# Changing a nanobody against immunity protein Imm1

The target is immunity protein Imm1 from Saccharopolyspora.

Target sequence, possibly one domain of the protein: MTLTHEEPGIYGREVLDLTLIDIDDAIDQIRMTDQRRRNPNAGIAWFVQFGAEASEGLVLGIRGEVGALQWFTPTELLKPANGRNQDDVDYFTGPTGDHCPMSSELPSAEVLGVLREFASTRSKPTGLEWVPEA

Starting nanobody, numbered sequentially along the chain: QVQLVESGGGLVQAGGSLRLSCAASGYTDSIYSMGWFRQAPGKEREGVAAMIIATDETLYADSVKGRFTISRDKGKNTVYLQMDSLKPEDTATYYCAALTLGDGSFASMHWGQGTQVTVSS

In silico complex, binder last:
Amino acid sequence: MTLTHEEPGIYGREVLDLTLIDIDDAIDQIRMTDQRRRNPNAGIAWFVQFGAEASEGLVLGIRGEVGALQWFTPTELLKPANGRNQDDVDYFTGPTGDHCPMSSELPSAEVLGVLREFASTRSKPTGLEWVPEA
Amino acid sequence: QVQLVESGGGLVQAGGSLRLSCAASGYTDSIYSMGWFRQAPGKEREGVAAMIIATDETLYADSVKGRFTISRDKGKNTVYLQMDSLKPEDTATYYCAALTLGDGSFASMHWGQGTQVTVSS
């Protein structure tokens, strides 16, 4: 039996590139990947950018009814001000799992709404309040 | 998992120059950007310059544009800050920073220990 990862890529960072996929198709892919999760206690996360080497982007994770968010630039790392998780939670971002920081999780509908805003504006989403990660 | 070591700070007269270096080691494949921040006593830490490693795209704070230049060695994760036309208000502790993506904690910011730059009038 061959073990496989719950992730889109094998090596390094895998980018969900919004220059290459329509937002409705991207959300469908995210939802279908979430439905197929092997580990019900862990999520699947994505690095979302307009081009693989863009100057800013979104880390977005989904695990059923909740998901996680971060916003990054070359000099910034932000998380939602009102995130709800009190414990570390694992998300797979490739061949390895990543720990979601505390207070980074929101209802998945809100997480996907933030993604839609990013896709539409190509700018830091304003539909939530951001605070520095550390 | 990523360690940053700065060097090159010191005391210099106004109008002079210094070159800071920052070497990254450890699991460096996850580094998205490297850059420099500074903090003077009683002030908030501020970004000075940054570089996206894959593209060499750079950005600078307005207060240092035209005077400071960020660069790196090809094939190494070592970045430099060339600081020219230094002013007393550039006096600060300078920190190297790296942003990593997918290193076991979503995105993460890593910091060096800092190097002191003092510009006397």

Every structure and outcome here comes from computational prediction, and none has been measured.

## 1. A54M

The binder's Ala54, in CDR2, only grazes target Glu53. How would you characterise the predicted binding outcome of A54M?

Result: Essentially unchanged binding is predicted. Methionine reaches further and rests against Glu53, but a nonpolar contact with a charged side chain probably adds little. The starting design remains the running best.

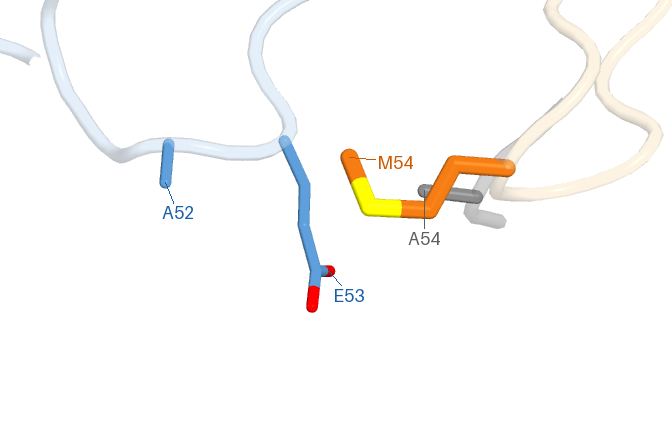
A54M beside target Ala52 and Glu53, with the old side chain gray, the new one orange and target residues blue. These views use one predicted model apiece and draw its polar contacts as dashes; the text counts only contacts that most of the models share.

## 2. L101H

In CDR3, the binder's Leu101 lies against target Arg13, Phe47 and Phe72. If we introduce L101H, should we expect the binder to improve?

Result: No, expect a steep decline. The variant cannot be placed reliably on the target. The two phenylalanines probably prefer leucine's nonpolar branches to a polar ring.

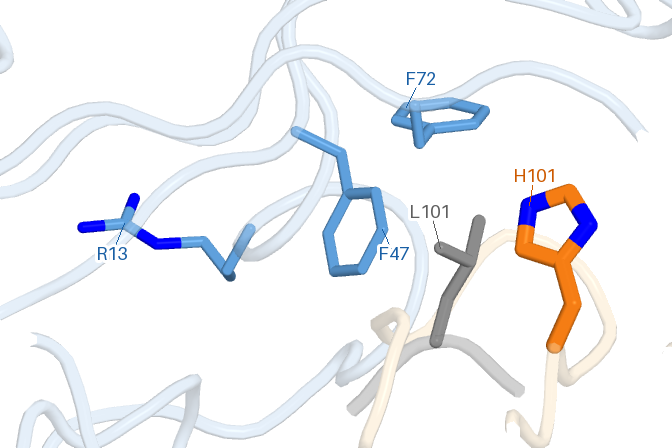
L101H with target Arg13, Phe47 and Phe72.

## 3. T55V/F106G

The binder's Thr55, in CDR2, contacts target Glu53. Its Phe106, in CDR3, sits among target Ala45, Val59, Ala68, Gln70, Tyr91 and Cys100. Is the binder predicted to bind better with T55V/F106G?

Result: No, about the same. Valine keeps the Glu53 contact. Gly106 gives up the ring's packing but forms a backbone-to-backbone hydrogen bond with target His99, while binder Ala107 loses its bond to target Gln70. The new bond or the valine may offset the losses, but their effects cannot be separated.

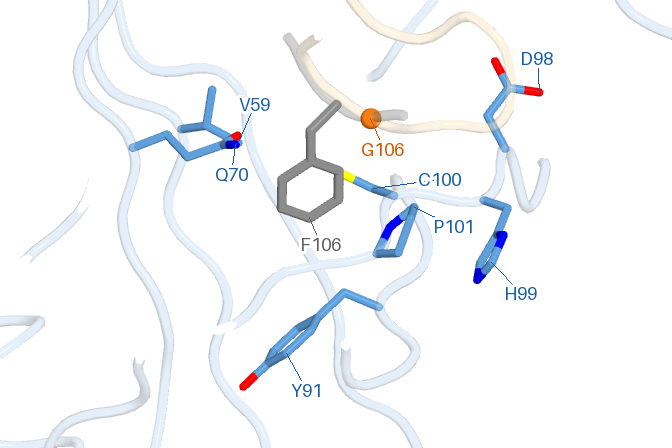
F106G with target Val59, Gln70, Tyr91, His99 and Cys100.

## 4. L101P

Again we take the binder's Leu101, which contacts target Arg13, Phe47 and Phe72. Is complex formation predicted to be favoured or disfavoured by L101P?

Result: Strongly disfavoured, with no dependable binding arrangement. Proline is nonpolar, but it has less reach than leucine and constrains the backbone, so shape probably matters here too.

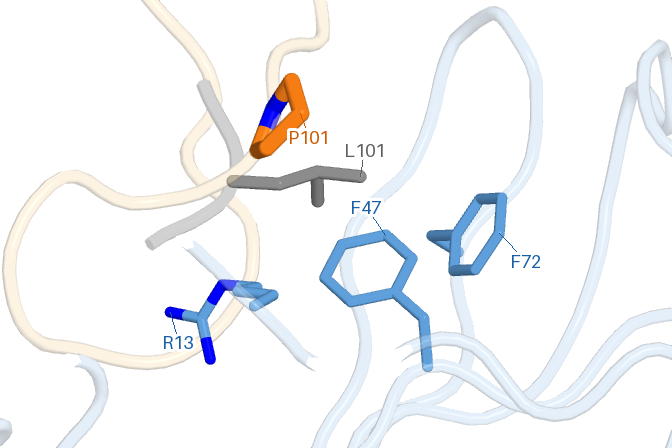
L101P with target Arg13, Phe47 and Phe72.

## 5. L99N

The binder's Leu99, in CDR3, brushes target Phe72, Thr73, Glu76 and Leu77. What binding outcome would you predict for L99N?

Result: Severely impaired binding is predicted. Asparagine forms a hydrogen bond to the backbone of target Pro74, while binder Tyr32 loses its bond to the backbone of target Ala54. Despite its light contacts, leucine may fill a space that supports the binding loops.

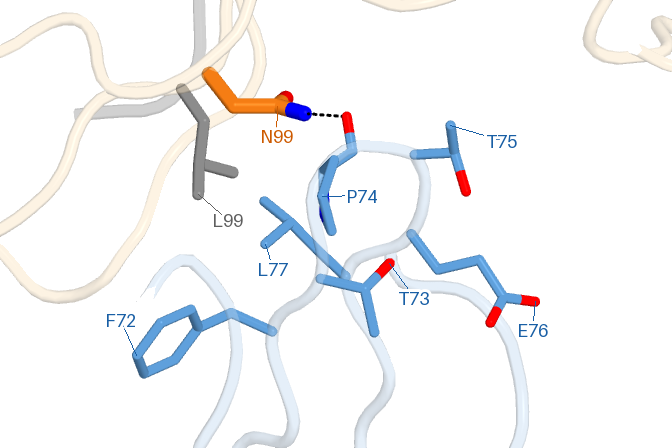
L99N beside the target stretch from Phe72 to Leu77.

## 6. L99F

The same binder leucine, lightly touching target Phe72, Thr73, Glu76 and Leu77, now becomes aromatic. Should we expect L99F to improve the binder?

Result: No, expect a large decline. The model finds no convincing placement. Nonpolar character alone seems insufficient, and the rigid ring may not fit where leucine does.

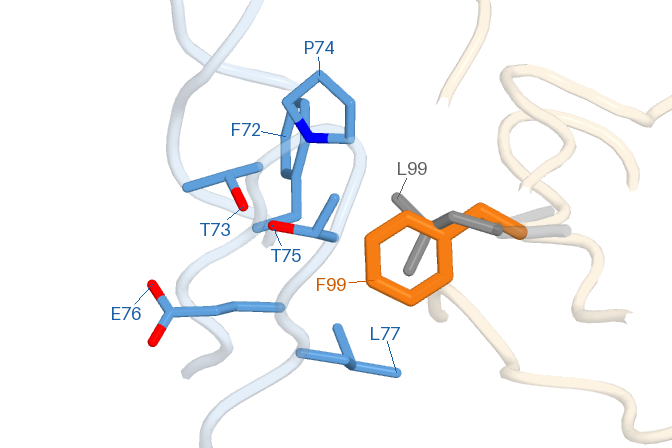
L99F beside target residues Phe72 through Leu77.

## 7. F106I

The binder's Phe106 occupies the patch formed by target Ala45, Val59, Ala68, Gln70, Tyr91 and Cys100. Does the model have the binder holding the target better with F106I?

Result: No, worse. Isoleucine keeps Val59, Tyr91 and Cys100, adds target Phe47 and His99, and forms a backbone bond with His99. Lost bulk is an incomplete explanation, since glycine was tolerated alongside T55V. Branching close to the backbone may suit this loop poorly.

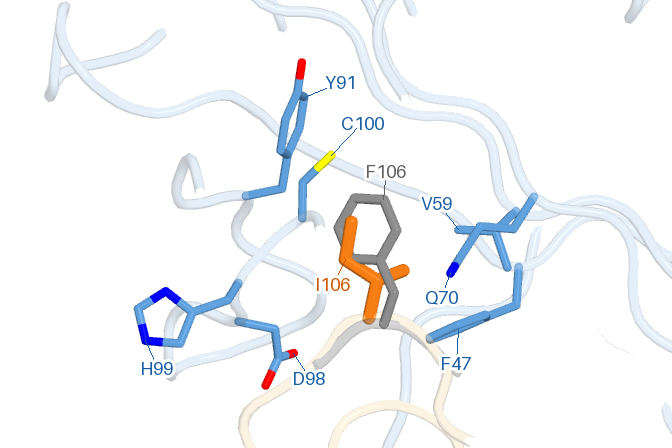
F106I with target Phe47, Val59, Tyr91, His99 and Cys100.

## 8. A50T/S108I

The binder's Ala50, in CDR2, meets target Pro74, and its Ser108, in CDR3, skims target Leu77. Would you expect A50T/S108I to favour or disfavour complex formation?

Result: Favoured in the prediction, and this variant becomes the running best. Thr50 contacts both Pro74 and target Thr75, while Ile108 still only skims Leu77.

The binder also shifts. Its Tyr32 now leans on target Ser55 and hydrogen-bonds to that residue's backbone, and its Ser105 bonds to the backbone of target Tyr91. Binder Leu101 leaves target Arg13, and binder Phe106 leaves target Ala45. The gain may come from this reseating, and neither change can be credited alone.

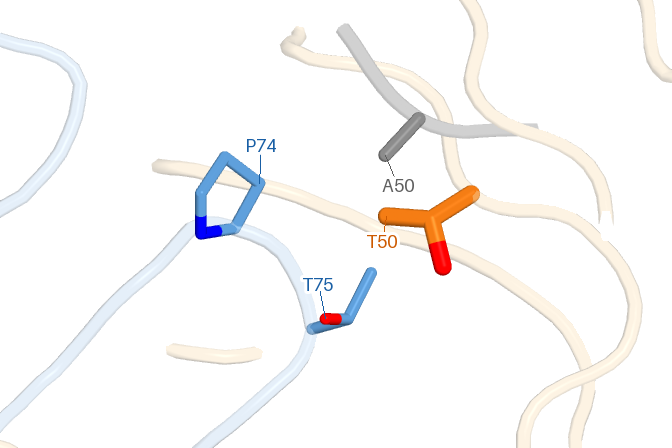
A50T with target Pro74 and Thr75.

## 9. S33I/G104R

The binder's Ser33, in CDR1, touches target Pro74 and hydrogen-bonds to its backbone. Its Gly104, in CDR3, now grazes target Phe47, Thr93, Thr96 and Asp98. How would you describe the modelled effect of S33I/G104R on binding?

Result: Impaired binding is predicted. Ile33 keeps the Pro74 contact but has no hydroxyl for the bond, and Arg104 lies against Thr96. Binder Tyr32 moves from target Ser55 and Pro74 to Gln49, Glu53 and Ala54. The lost bond is a plausible cause, though arginine may contribute.

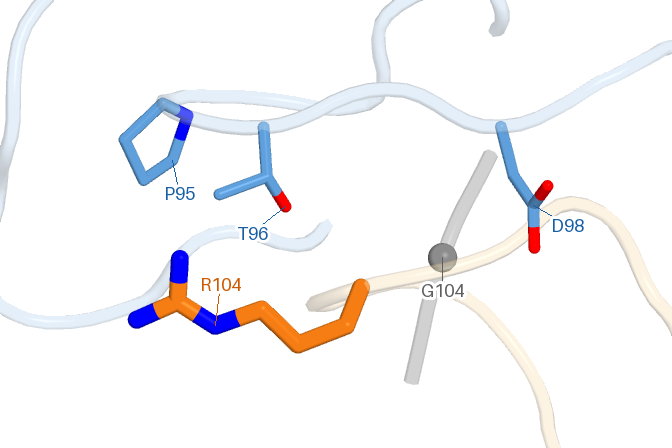
G104R with target Pro95, Thr96 and Asp98.

## 10. T50A/S105Y

The binder's Thr50 contacts target Pro74 and Thr75. Its Ser105, in CDR3, hydrogen-bonds to the backbones of target Tyr91, Phe92, Thr93 and Thr96, and through its own backbone to Asp98. If we introduce T50A/S105Y, should we expect an improvement?

Result: No, expect a sharp decline. Ala50 touches only Pro74. Tyr105 rests on Asp98 and has a backbone bond to Thr93, as binder Gly104 now does, but serine's network is gone. Tyrosine probably cannot tuck its hydroxyl so close to the target backbone, although the reversal at 50 may also cost something.

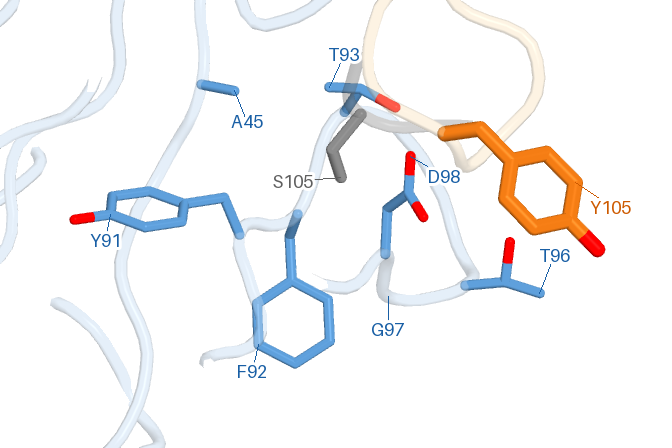
S105Y with target Tyr91, Phe92, Thr93, Thr96 and Asp98.

## 11. L59Q/I108L

The binder's Leu59, in CDR2, lies against target Pro74, and its Ile108 brushes target Leu77. Is binding predicted to be better with L59Q/I108L?

Result: No, much worse. Gln59 merely grazes target Thr75, and Leu108 stays in light contact with Leu77. Binder Thr50 also leaves Pro74, and binder Ser105 loses its bonds to target Thr93 and Asp98, though binder Leu101 regains target Arg13. Losing nonpolar cover over the proline is a likely cause, but an effect at 108 cannot be excluded.

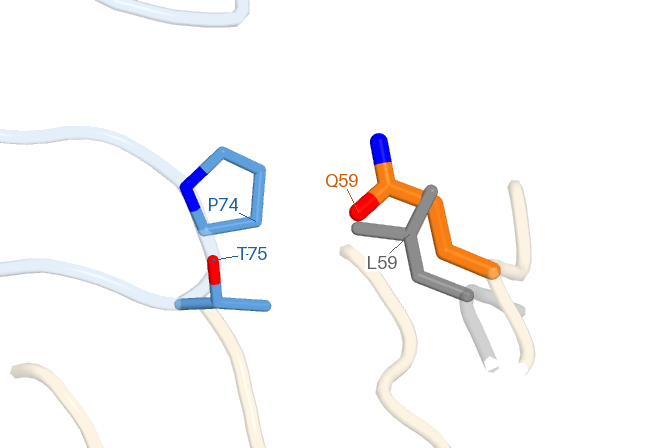
L59Q with target Pro74 and Thr75.

## 12. G102I

In CDR3, the binder's Gly102 passes lightly over target Arg13 and Phe47. Does the prediction favour or disfavour complex formation with G102I?

Result: Heavily disfavoured, and no credible complex emerges. Glycine allows backbone angles that other residues resist, so a branched side chain may distort the loop or crowd the target.

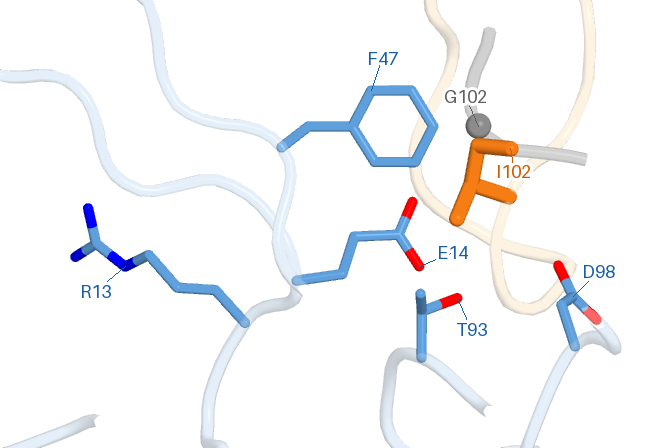
G102I with target Arg13, Glu14, Phe47, Thr93 and Asp98.

## 13. L59S/L99S

The binder's Leu59 contacts target Pro74, and in the running best its Leu99 rests against target Leu77. How would you characterise predicted binding with L59S/L99S?

Result: Greatly impaired binding is predicted, without a trustworthy placement. Small polar serines probably leave both nonpolar contacts unfilled. This agrees with earlier declines involving each position, but does not show which change matters more.

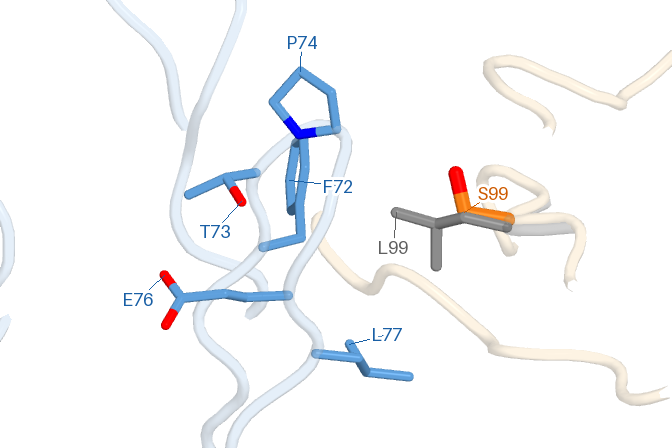
L99S, laid onto the earlier design's pose, with target Phe72, Pro74 and Leu77.

## 14. Y32F

The binder's Tyr32, in CDR1, contacts target Ser55 and Pro74 and hydrogen-bonds to the Ser55 backbone. If we remove its hydroxyl with Y32F, should we expect the binder to improve?

Result: Yes, improvement is expected, and Y32F joins A50T/S108I in the running best. Phenylalanine loses the bond, keeps both contacts and adds target Phe72. Binder Leu101 regains target Arg13, while binder Phe106 loses a backbone bond to target Asp98. Without its hydroxyl, the ring can probably settle better against the nonpolar surface.

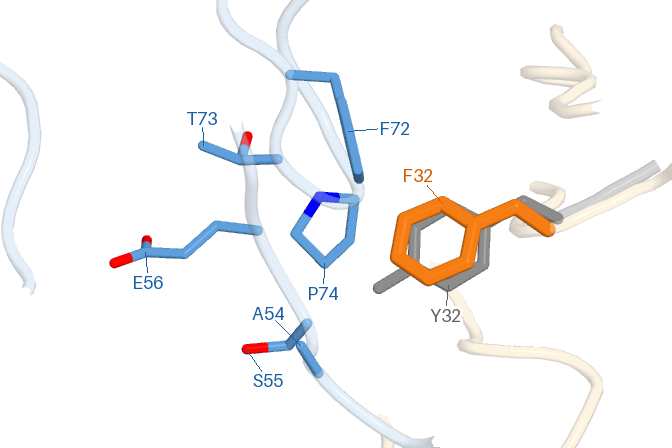
Y32F with target Ser55, Phe72 and Pro74.

## 15. F32W

The binder's Phe32 now sits against target Ser55, Phe72 and Pro74. Is the binder predicted to bind better with the larger ring of F32W?

Result: No, worse. Tryptophan keeps these contacts and adds target Thr73, and binder Leu99 gains a contact with Phe72. The contacts do not explain the decline, though the larger ring may strain the fit.

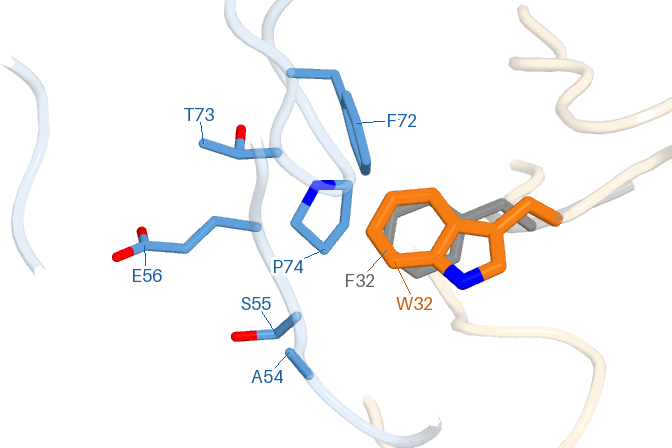
F32W with target Ser55, Phe72, Thr73 and Pro74.

## 16. G102E

The binder's Gly102 lightly touches target Gly12, Arg13 and Phe47. Is complex formation expected to be favoured or disfavoured by G102E?

Result: Disfavoured in the model. Glutamate could in principle pair with Arg13, but makes no consistent target contact. Binder Asp103 takes Leu101's place against that arginine. As with isoleucine, replacing glycine may alter the loop's shape.

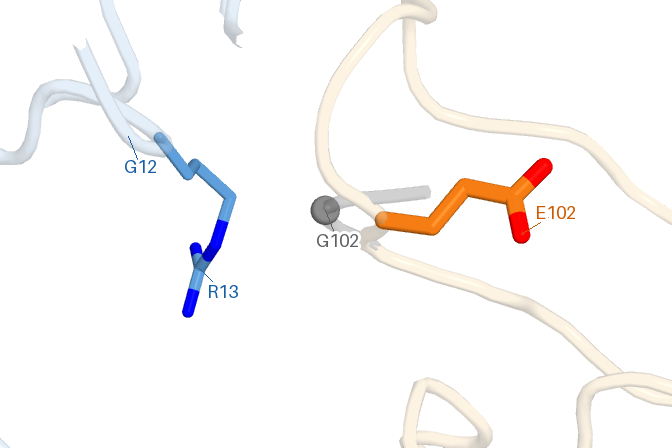
G102E with target Gly12 and Arg13.

## 17. L101D/S105Y

The binder's Leu101 contacts target Arg13, Phe47 and Phe72. Its Ser105 hydrogen-bonds to the backbones of target Tyr91, Thr93 and Thr96, and through its own backbone to Asp98. What binding outcome would you predict for L101D/S105Y?

Result: Severely impaired binding is predicted, with no reliable arrangement. Aspartate would put a charge beside two aromatic rings, and tyrosine would probably disrupt serine's bonds. Either could be responsible.

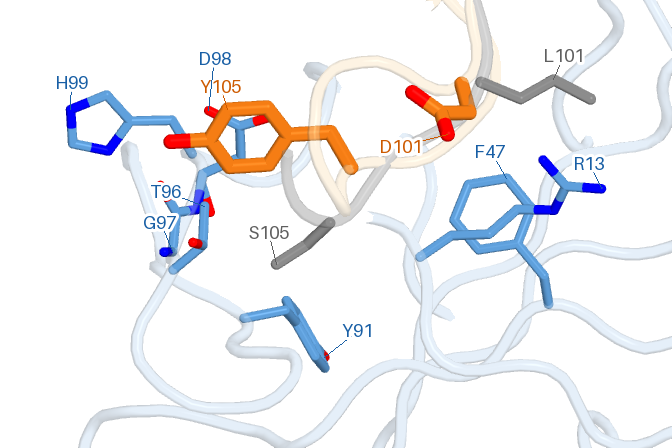
L101D/S105Y, laid onto the earlier design's pose, with target Arg13, Phe47, Tyr91, Thr96 and Asp98.

## What the target wants from a binder

The best design overall carries Y32F/A50T/S108I. It is predicted to bind better than the start, and its interface is modelled with confidence.

Final sequence: QVQLVESGGGLVQAGGSLRLSCAASGYTDSIFSMGWFRQAPGKEREGVATMIIATDETLYADSVKGRFTISRDKGKNTVYLQMDSLKPEDTATYYCAALTLGDGSFAIMHWGQGTQVTVSS

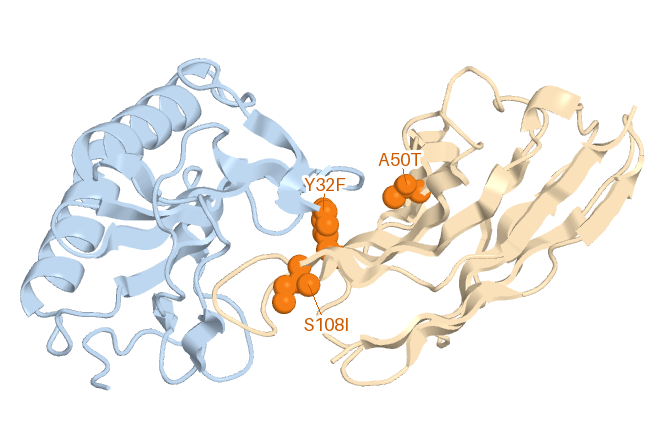
The final complex, with the target pale blue, the binder pale orange and the side chains that differ from the start as orange spheres.

Around target Phe72, Pro74 and Thr75, the predictions favour closely fitted, mostly nonpolar side chains. Binder position 32 does better with phenylalanine than with tyrosine or tryptophan. Binder Ser33, Thr50, Ile52 and Leu59 surround Pro74, with Ser33 bonding to its backbone, while framework Phe37 meets Thr75. Thr50 and Ile108 are supported only as a pair.

In CDR3, the predictions favour leucine at 99, against target Leu77, and at 101, against target Arg13, Phe47 and Phe72. They also favour flexible glycine at 102 and a small hydrogen-bonding serine at 105, though that serine was only changed alongside other residues. Binder Phe106 covers the patch around target Val59, Tyr91 and Cys100 and does better than isoleucine, yet the glycine variant suggests its ring is not indispensable.

The predictions argue against polar replacements for the interface leucines, a ring at 99, proline at 101, and added bulk at 102 or 105. They favour fit over extra contacts: a new hydrogen bond can accompany a decline, and giving one up can accompany a gain.